Editing a nanobody against an acyl carrier protein

The target, an acyl carrier protein from Actinophytocola sp.: MSDWDDRFPALLSESLPELPEGAVLESDTDLAAAGLDSVQLISLVMALEAEYGVTFADEYFSSKTFATPGTVWQAVLELRSEKKEVPQSR

The starting binder, a 118-residue nanobody: QVQLVETGGGLVQAGGSLRLSCATSGFVLGSALLGWYRQAPGKERELVASILKDWLTSYADSVKGRFTISRDNAKNTISLEMNSLKPDDTAVYYCNIFEYRGGGKNNWGQGTQVTVSS

Backbone model:
């Protein structure tokens, strides 16, 4: 059940440069097996925060959250539904 | 004001081992990307290893299986265990904290020299 827009899989693919061009990311694709490492995960988080206006709380930085495209998308949905971004530089 | 101080460098024979340590202050380690970079004379600084939280790592291909990055939140330290050292590992090694929020910011230490004799 992938209810994401076209931007989400594009952002994921951009963060996994070892994937063949045109490769399809299924909701249950194993992201670690697809080459996601610590550097790429941070790039992905930055992209997702910018695109969807969310902030990943520290507890979301876990192997369960970033196991598959489906679990990543679920985290984005949870963060959007909780959220009103609270600015912090004060 | 993030401060990083590397220790543990030195001269070692090929095949030997060293453990680098980086004392950090002024920063909560949390979700930041922590890492070790190195720079040999005349070369660009390159990533050696990085770690996110306590589980996700990245290593340069040239060091996989020989180097291990770790973190100790209670001591606010980042470590790099280097085994089976080769002359090509000779470089200044830098500790790094990457703060990804706000467009990203690298925080560097002053570096520690590692010299591997053949």
């Amino acid at each position: 059940m992938s209810d994401w827009d076209d931007r989400f899989p594009a952002l994921l693919s951009e963060s996994l440069p070892e994937l063949p061009e045109g490769a399809v990311l299924e909701s249950d694709t194993d992201l670690a097996a697809a080459g996601l490492d610590s550097v790429q995960l941070i790039s992905l988080v930055m992209a997702l925060e910018a695109e969807y206006g969310v902030t990943f709380a520290d507890e979301y930085f876990s192997s369960k959250t970033f196991a598959t495209p489906g679990t990543v998308w679920q985290a984005v949905l949870e963060l959007r539904s909780e959220k009103k971004e609270v600015p912090q530089s004060r | 004001q993030v401060q990083l101080v590397e220790t543990g460098g030195g001269l070692v024979q090929a095949g030997g081992s060293l453990r680098l340590s980086c004392a950090t202050s002024g920063f909560v380690l949390g979700s930041a990307l922590l890492g070790w970079y190195r720079q040999a004379p005349g070369k660009e600084r390159e990533l050696v290893a990085s770690i996110l939280k306590d589980w996700l790592t990245s290593y340069a291909d040239s060091v996989k299986g020989r180097f291990t990055i770790s973190r100790d939140n209670a001591k606010n330290t980042i470590s790099l265990e280097m085994n089976s050292l080769k002359p090509d590992d000779t470089a200044v090694y830098y500790c790094n904290i990457f703060e990804y929020r706000g467009g990203g910011k690298n925080n560097w230490g002053q570096g520690t020299q590692v010299t591997v004799s053949s």

Residues are numbered sequentially along each chain, not by an antibody scheme. The site on the target centers on a helical, largely hydrophobic surface formed by Val39, Leu41, Ile42, Val45 and Met46, together with Phe61 from a loop. Around it lie Ser38, Ser62, Ser63 and the acidic Asp37, Glu49 and Asp58. The binder's CDR1 lies near target Asp58, its CDR2 stretches from target Asp37 to Phe61, and its CDR3 follows the helix toward target Glu49.

Every structure and outcome here is a computer prediction, not a laboratory measurement. Each mutant is made from, and compared with, the best design so far, called the parent sequence. Edited residues are always the binder's.

1. The edit is histidine in place of Gly30, a CDR1 residue that only grazes target Asp58. The mutant is predicted to bind about as well as the parent sequence, which stays unchanged. His30 rests against that aspartate and hydrogen bonds to it, so an added contact need not bring a net gain.

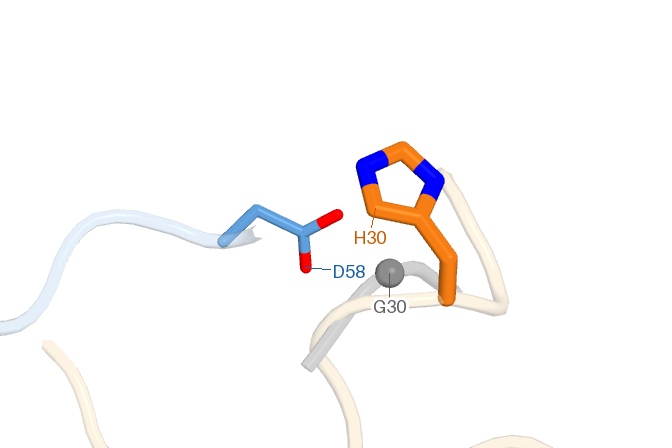
Histidine in place of Gly30 beside target Asp58, with the old side chain gray, the new one orange and the target's residues blue. Dashes in these pictures mark polar contacts in a single prediction; the description keeps to bonds found in a majority of the models.

2. Asparagine goes in place of Thr57 in CDR2, which lightly brushes target Asp37 and Ser38. Predicted binding worsens, and the edit is dropped. Asn57 is just as peripheral, and binder Trp55 even gains contact with target Phe61, so the contacts do not explain the decline.

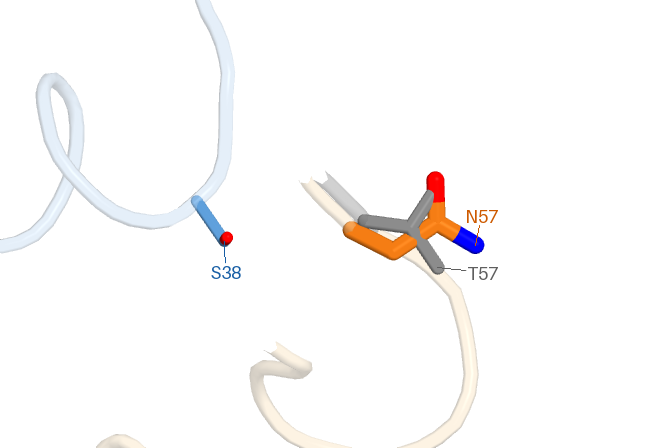
Asparagine in place of Thr57, near target Ser38.

3. This mutant has aspartate in place of Ser50, a CDR2 residue that hydrogen bonds to target Ser38. It is expected to be a far worse binder than the parent sequence and is set aside. Asp50 keeps the bond, but binder Leu33 comes away from target Ser38 and Val39. A carboxylate is costly to shield from water, and probably suits this spot less well than a small neutral hydroxyl.

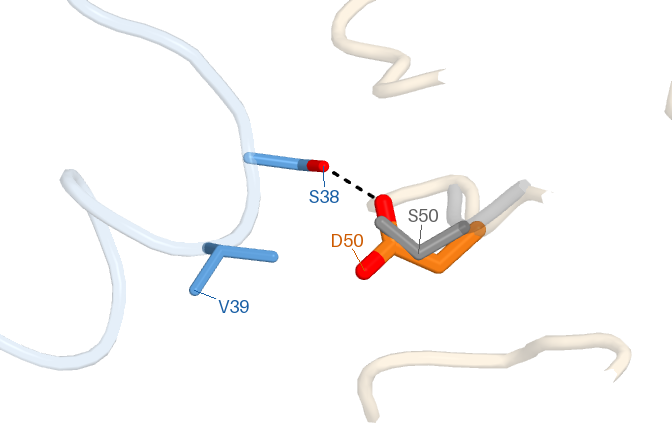
Aspartate in place of Ser50, with target Ser38 and Val39.

4. Glycine goes in place of Leu56, which lies against target Asp37, Ser38 and Leu41 from CDR2. With this edit, modelled binding weakens sharply, so the leucine stays. No reliable arrangement of the complex emerges. Glycine plausibly both strips away hydrophobic cover and loosens the loop.

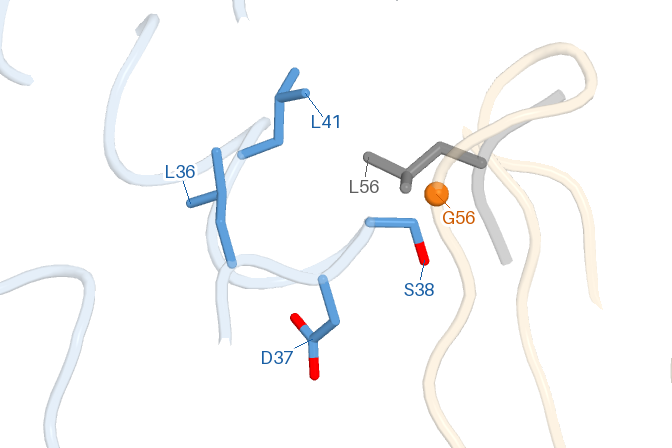
Glycine in place of Leu56, with target Leu36, Asp37, Ser38 and Leu41.

5. The edit is leucine in place of Lys53 in CDR2. The lysine forms a salt bridge with target Asp58, hydrogen bonds to its backbone and leans on target Phe61. The mutant is predicted to bind worse and is not kept. Leu53 retains only the contact with the ring, which suggests that a hydrocarbon side chain cannot make up for the lost amino group.

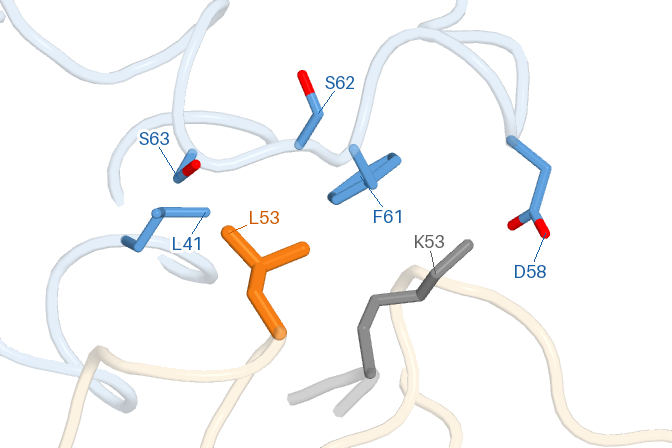
Leucine in place of Lys53, with target Asp58, Phe61 and neighboring residues.

6. Phenylalanine goes in place of Leu56, the residue covering target Asp37, Ser38 and Leu41. Computed binding worsens, and the parent sequence stands. Phe56 touches the same residues, but binder Ser58 loses its hydrogen bond to target Asp37 and rearranges its bonding to target Ser38. The larger, flat ring may disturb its neighbors.

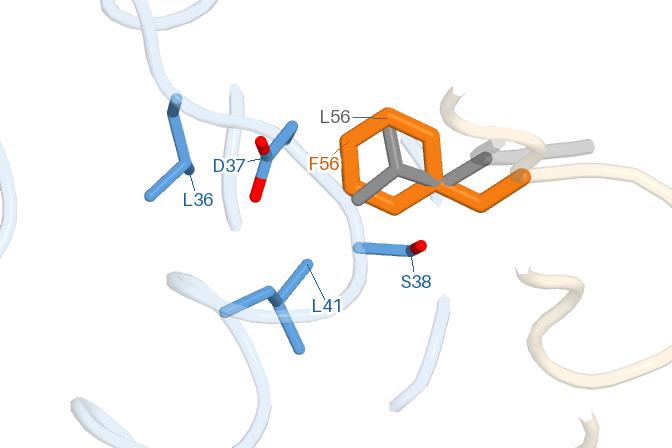
Phenylalanine in place of Leu56, with target Leu36, Asp37, Ser38 and Leu41.

7. This mutant has histidine in place of Leu56, at the same spot over target Asp37, Ser38 and Leu41. It is expected to be a worse binder than the parent sequence and is discarded. His56 hydrogen bonds to target Ser38 but leaves target Leu41, while binder Ser50 loses its bond to target Ser38 and binder Ser58 leaves target Asp37. Taken together, the substitutions here suggest that leucine's shape matters as well as its hydrophobicity.

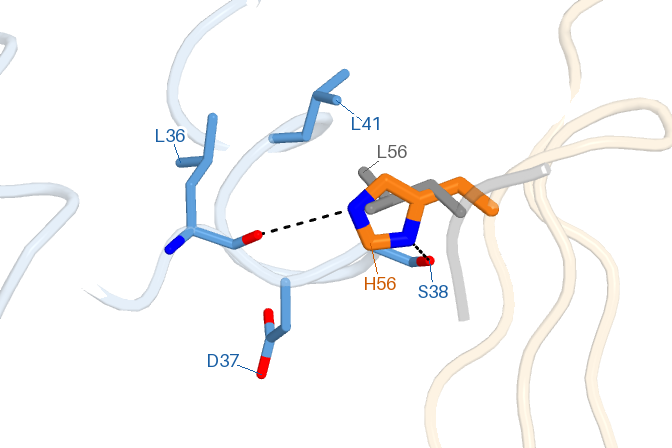
Histidine in place of Leu56, with target Leu36, Asp37, Ser38 and Leu41.

8. Glutamine goes in place of Phe98, a CDR3 residue resting on target Ile42. With this edit, predicted binding weakens, so the phenylalanine remains. Gln98 finds no lasting partner, and binder Leu33 also loses touch with target Ile42. The ring may help support the hydrophobic cluster around that isoleucine.

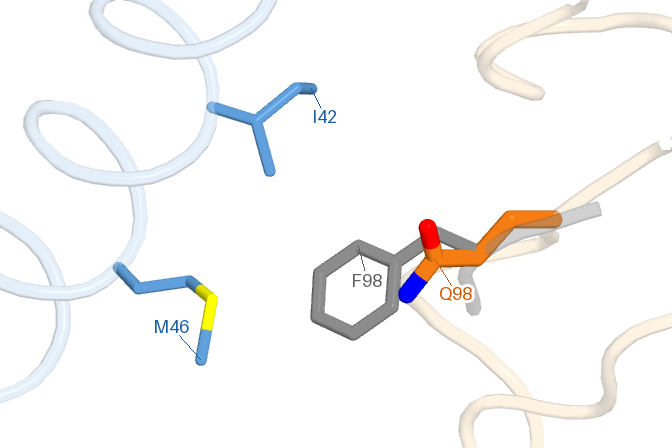
Glutamine in place of Phe98, with target Ile42 and Met46.

9. The edits are glutamate in place of Ser58 and serine in place of Arg101. Ser58, in CDR2, touches and hydrogen bonds to target Asp37, and its backbone bonds to target Ser38. Arg101, in CDR3, forms a salt bridge with target Glu49 and bonds to the backbone of target Phe56. The mutant is predicted to bind far worse and is dropped. It has no dependable docked structure. Repulsion from target Asp37 and loss of the salt bridge are both plausible causes, and cannot be separated.

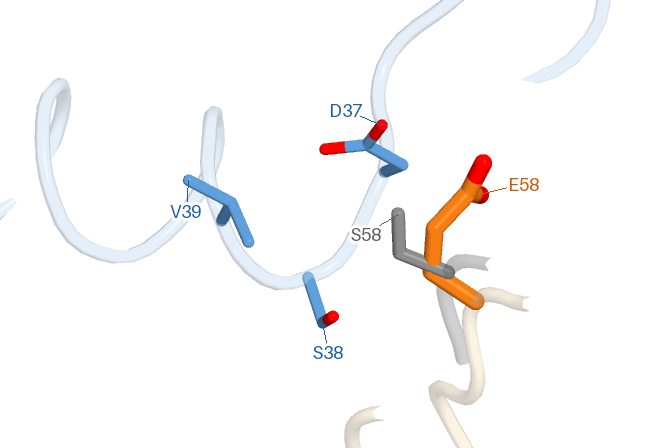
Glutamate in place of Ser58, with target Asp37, Ser38 and Val39.

10. Arginine goes in place of Leu52, and glutamine in place of Arg101. Leu52, in CDR2, nestles among target Leu41, Ile42 and Phe61, while Arg101 holds target Glu49 and the Phe56 backbone. Computed binding worsens greatly, and neither edit is kept. The binder has no well-defined placement. A charge enters a hydrophobic patch just as another leaves its acidic partner, and either could be responsible.

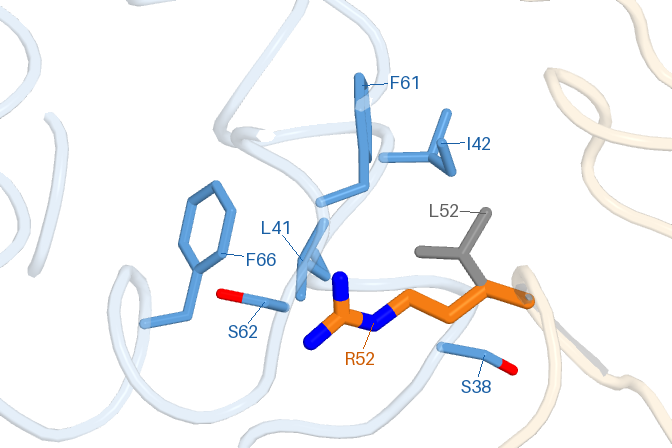
Arginine in place of Leu52, laid onto the earlier design's pose, with target Leu41, Ile42, Phe61 and their neighbors.

11. This mutant has glutamate in place of Gly30, which skims target Asp58, and proline in place of Arg101, the partner of target Glu49 and Phe56. It is expected to be a worse binder than the parent sequence and is not carried forward. Glu30 brings negative charge close to target Asp58, and Pro101 gives up the arginine's bonds, only brushing that aspartate. Binder Tyr100 picks up target Glu49, apparently without compensating. Either edit may contribute to the loss.

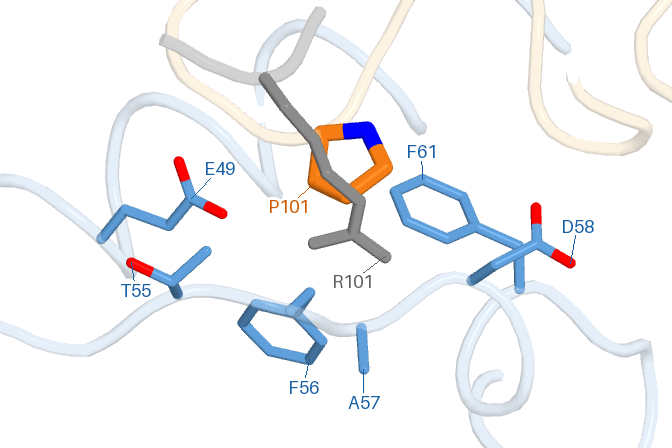
Proline in place of Arg101, with the old binder laid onto the new pose, near target Glu49, Phe56 and Asp58.

12. Threonine goes in place of Ile51, a CDR2 residue in marginal contact with target Ser38. With this edit, modelled binding weakens, and the isoleucine is retained. Thr51 is equally marginal, but binder Ser58 loses its bond to target Asp37 and changes how it bonds to target Ser38. The effect is probably indirect, perhaps through weaker support of the loop.

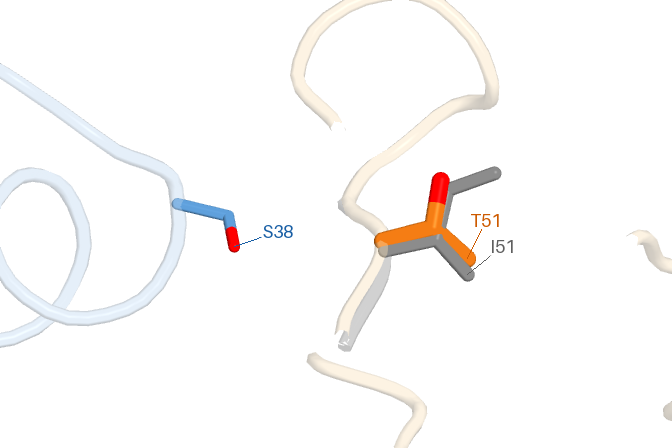
Threonine in place of Ile51, near target Ser38.

13. The edits are tyrosine in place of Leu52, which contacts target Leu41, Ile42 and Phe61, and glycine in place of Thr57, which grazes target Asp37 and Ser38. The mutant is predicted to bind far worse, leaving the parent sequence as it was. No trustworthy complex is obtained. Tyrosine may crowd the patch, or glycine may slacken CDR2.

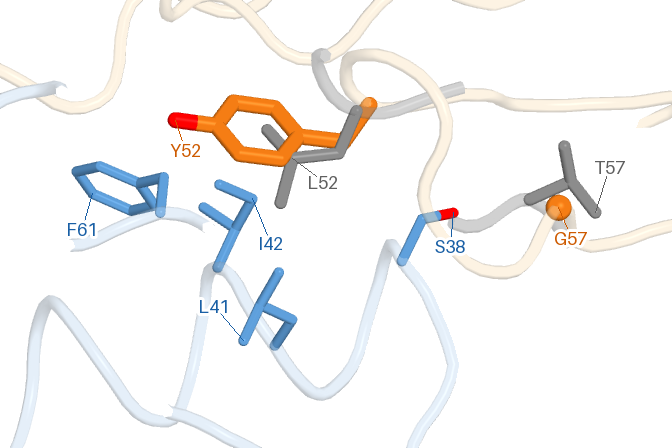
Tyrosine in place of Leu52 and glycine in place of Thr57, with target Ser38, Leu41, Ile42 and Phe61.

14. Tyrosine goes in place of Ser58, which hydrogen bonds to target Asp37 and, through its backbone, to target Ser38. Predicted binding improves, and this mutant becomes the parent sequence. Tyr58 gives up the bond to target Asp37 but still lies against it, keeps the backbone bond and reaches target Val39. The broader surface covered by an uncharged ring seems to outweigh the lost bond.

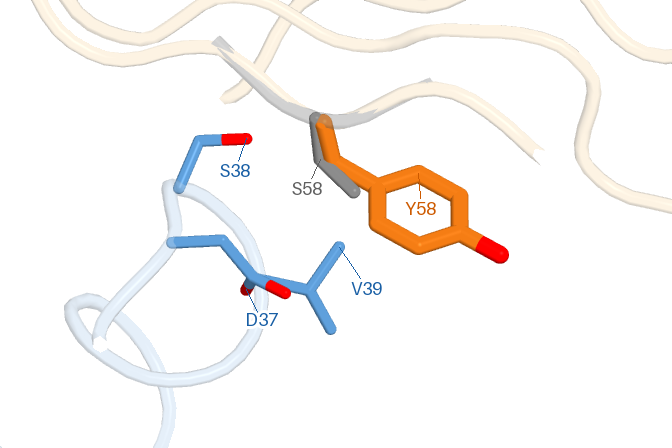
Tyrosine in place of Ser58, with target Asp37, Ser38 and Val39.

15. This mutant has serine in place of Leu29 and glycine in place of Ser31, both in CDR1. Leu29 has no consistent target contact, whereas Ser31 hydrogen bonds to target Asp58 and touches target Phe61. It is expected to be a better binder than the parent sequence, and both edits are carried forward alongside Tyr58. Ser29 brushes target Asp58, and Gly31 skims target Ile42, Asp58 and Phe61. The backbone of binder Gly30 now bonds to target Asp58, and binder Tyr100 bonds to target Glu49. Meanwhile, binder Leu52 and Phe98 leave target Ile42, and binder Leu33 leaves target Val39. Smaller residues may let the binder settle differently, but neither edit can be credited alone.

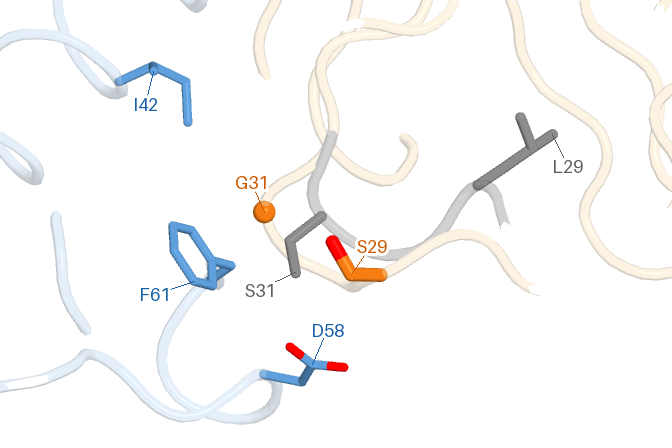
Serine in place of Leu29 and glycine in place of Ser31, with target Ile42, Asp58 and Phe61.

16. Serine goes in place of Leu52, which now rests on target Leu41 and Phe61. With this edit, computed binding weakens, so the leucine stays. Ser52 leaves target Phe61 and only grazes target Ser38 and Leu41, and binder Trp55 also loses target Leu41. Along with the arginine and tyrosine mutants, this is consistent with a need for a medium-sized hydrophobic side chain.

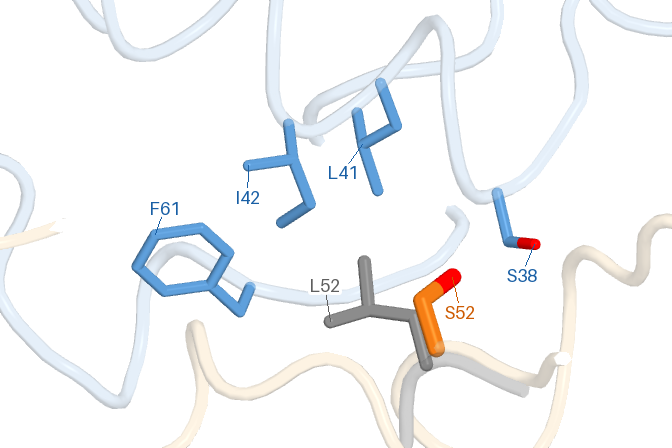
Serine in place of Leu52, with target Ser38, Leu41, Ile42 and Phe61.

The best design overall is mutant 15, carrying Ser29, Gly31 and Tyr58. It is predicted to bind far better than the starting nanobody, with a confidently modelled interface.

Its sequence: QVQLVETGGGLVQAGGSLRLSCATSGFVSGGALLGWYRQAPGKERELVASILKDWLTYYADSVKGRFTISRDNAKNTISLEMNSLKPDDTAVYYCNIFEYRGGGKNNWGQGTQVTVSS

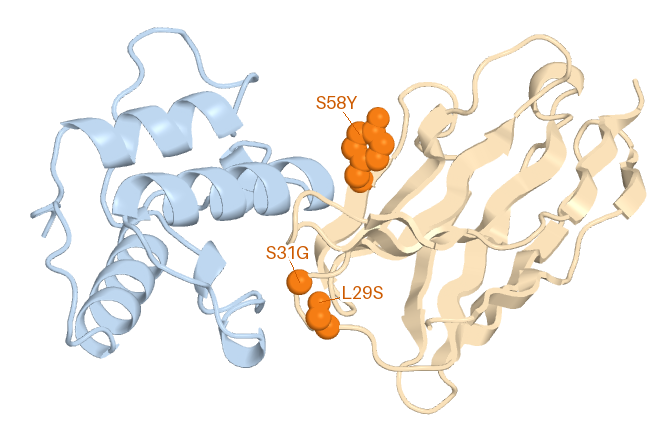
The whole final complex, with the target pale blue, the binder pale orange and the side chains that differ from the start as orange spheres.

The predictions favor a binder that covers the target's hydrophobic center with well-fitted side chains. Binder Leu52 meets target Leu41 and Phe61, and Leu56 spans target Asp37, Ser38 and Leu41. Binder Leu33, Trp55 and Tyr100 complete the cover, though none was edited. Near target Ser38 and Val39, the predictions favor a small neutral hydrogen-bonding residue at binder position 50 and tyrosine at 58. Near target Asp58, they favor the small Ser29 and Gly31 as a pair.

Binder Arg101 appears well matched to target Glu49, although it was never changed alone. Binder Lys53 and Phe98 also look worth keeping, with the caveat that the final model shows neither the lysine's salt bridge nor the phenylalanine's target contact. The predictions argue against adding acidic residues facing this site, shrinking or enlarging the leucines at 52 and 56, and assuming that lightly contacting residues such as binder Ile51 and Thr57 are free to change.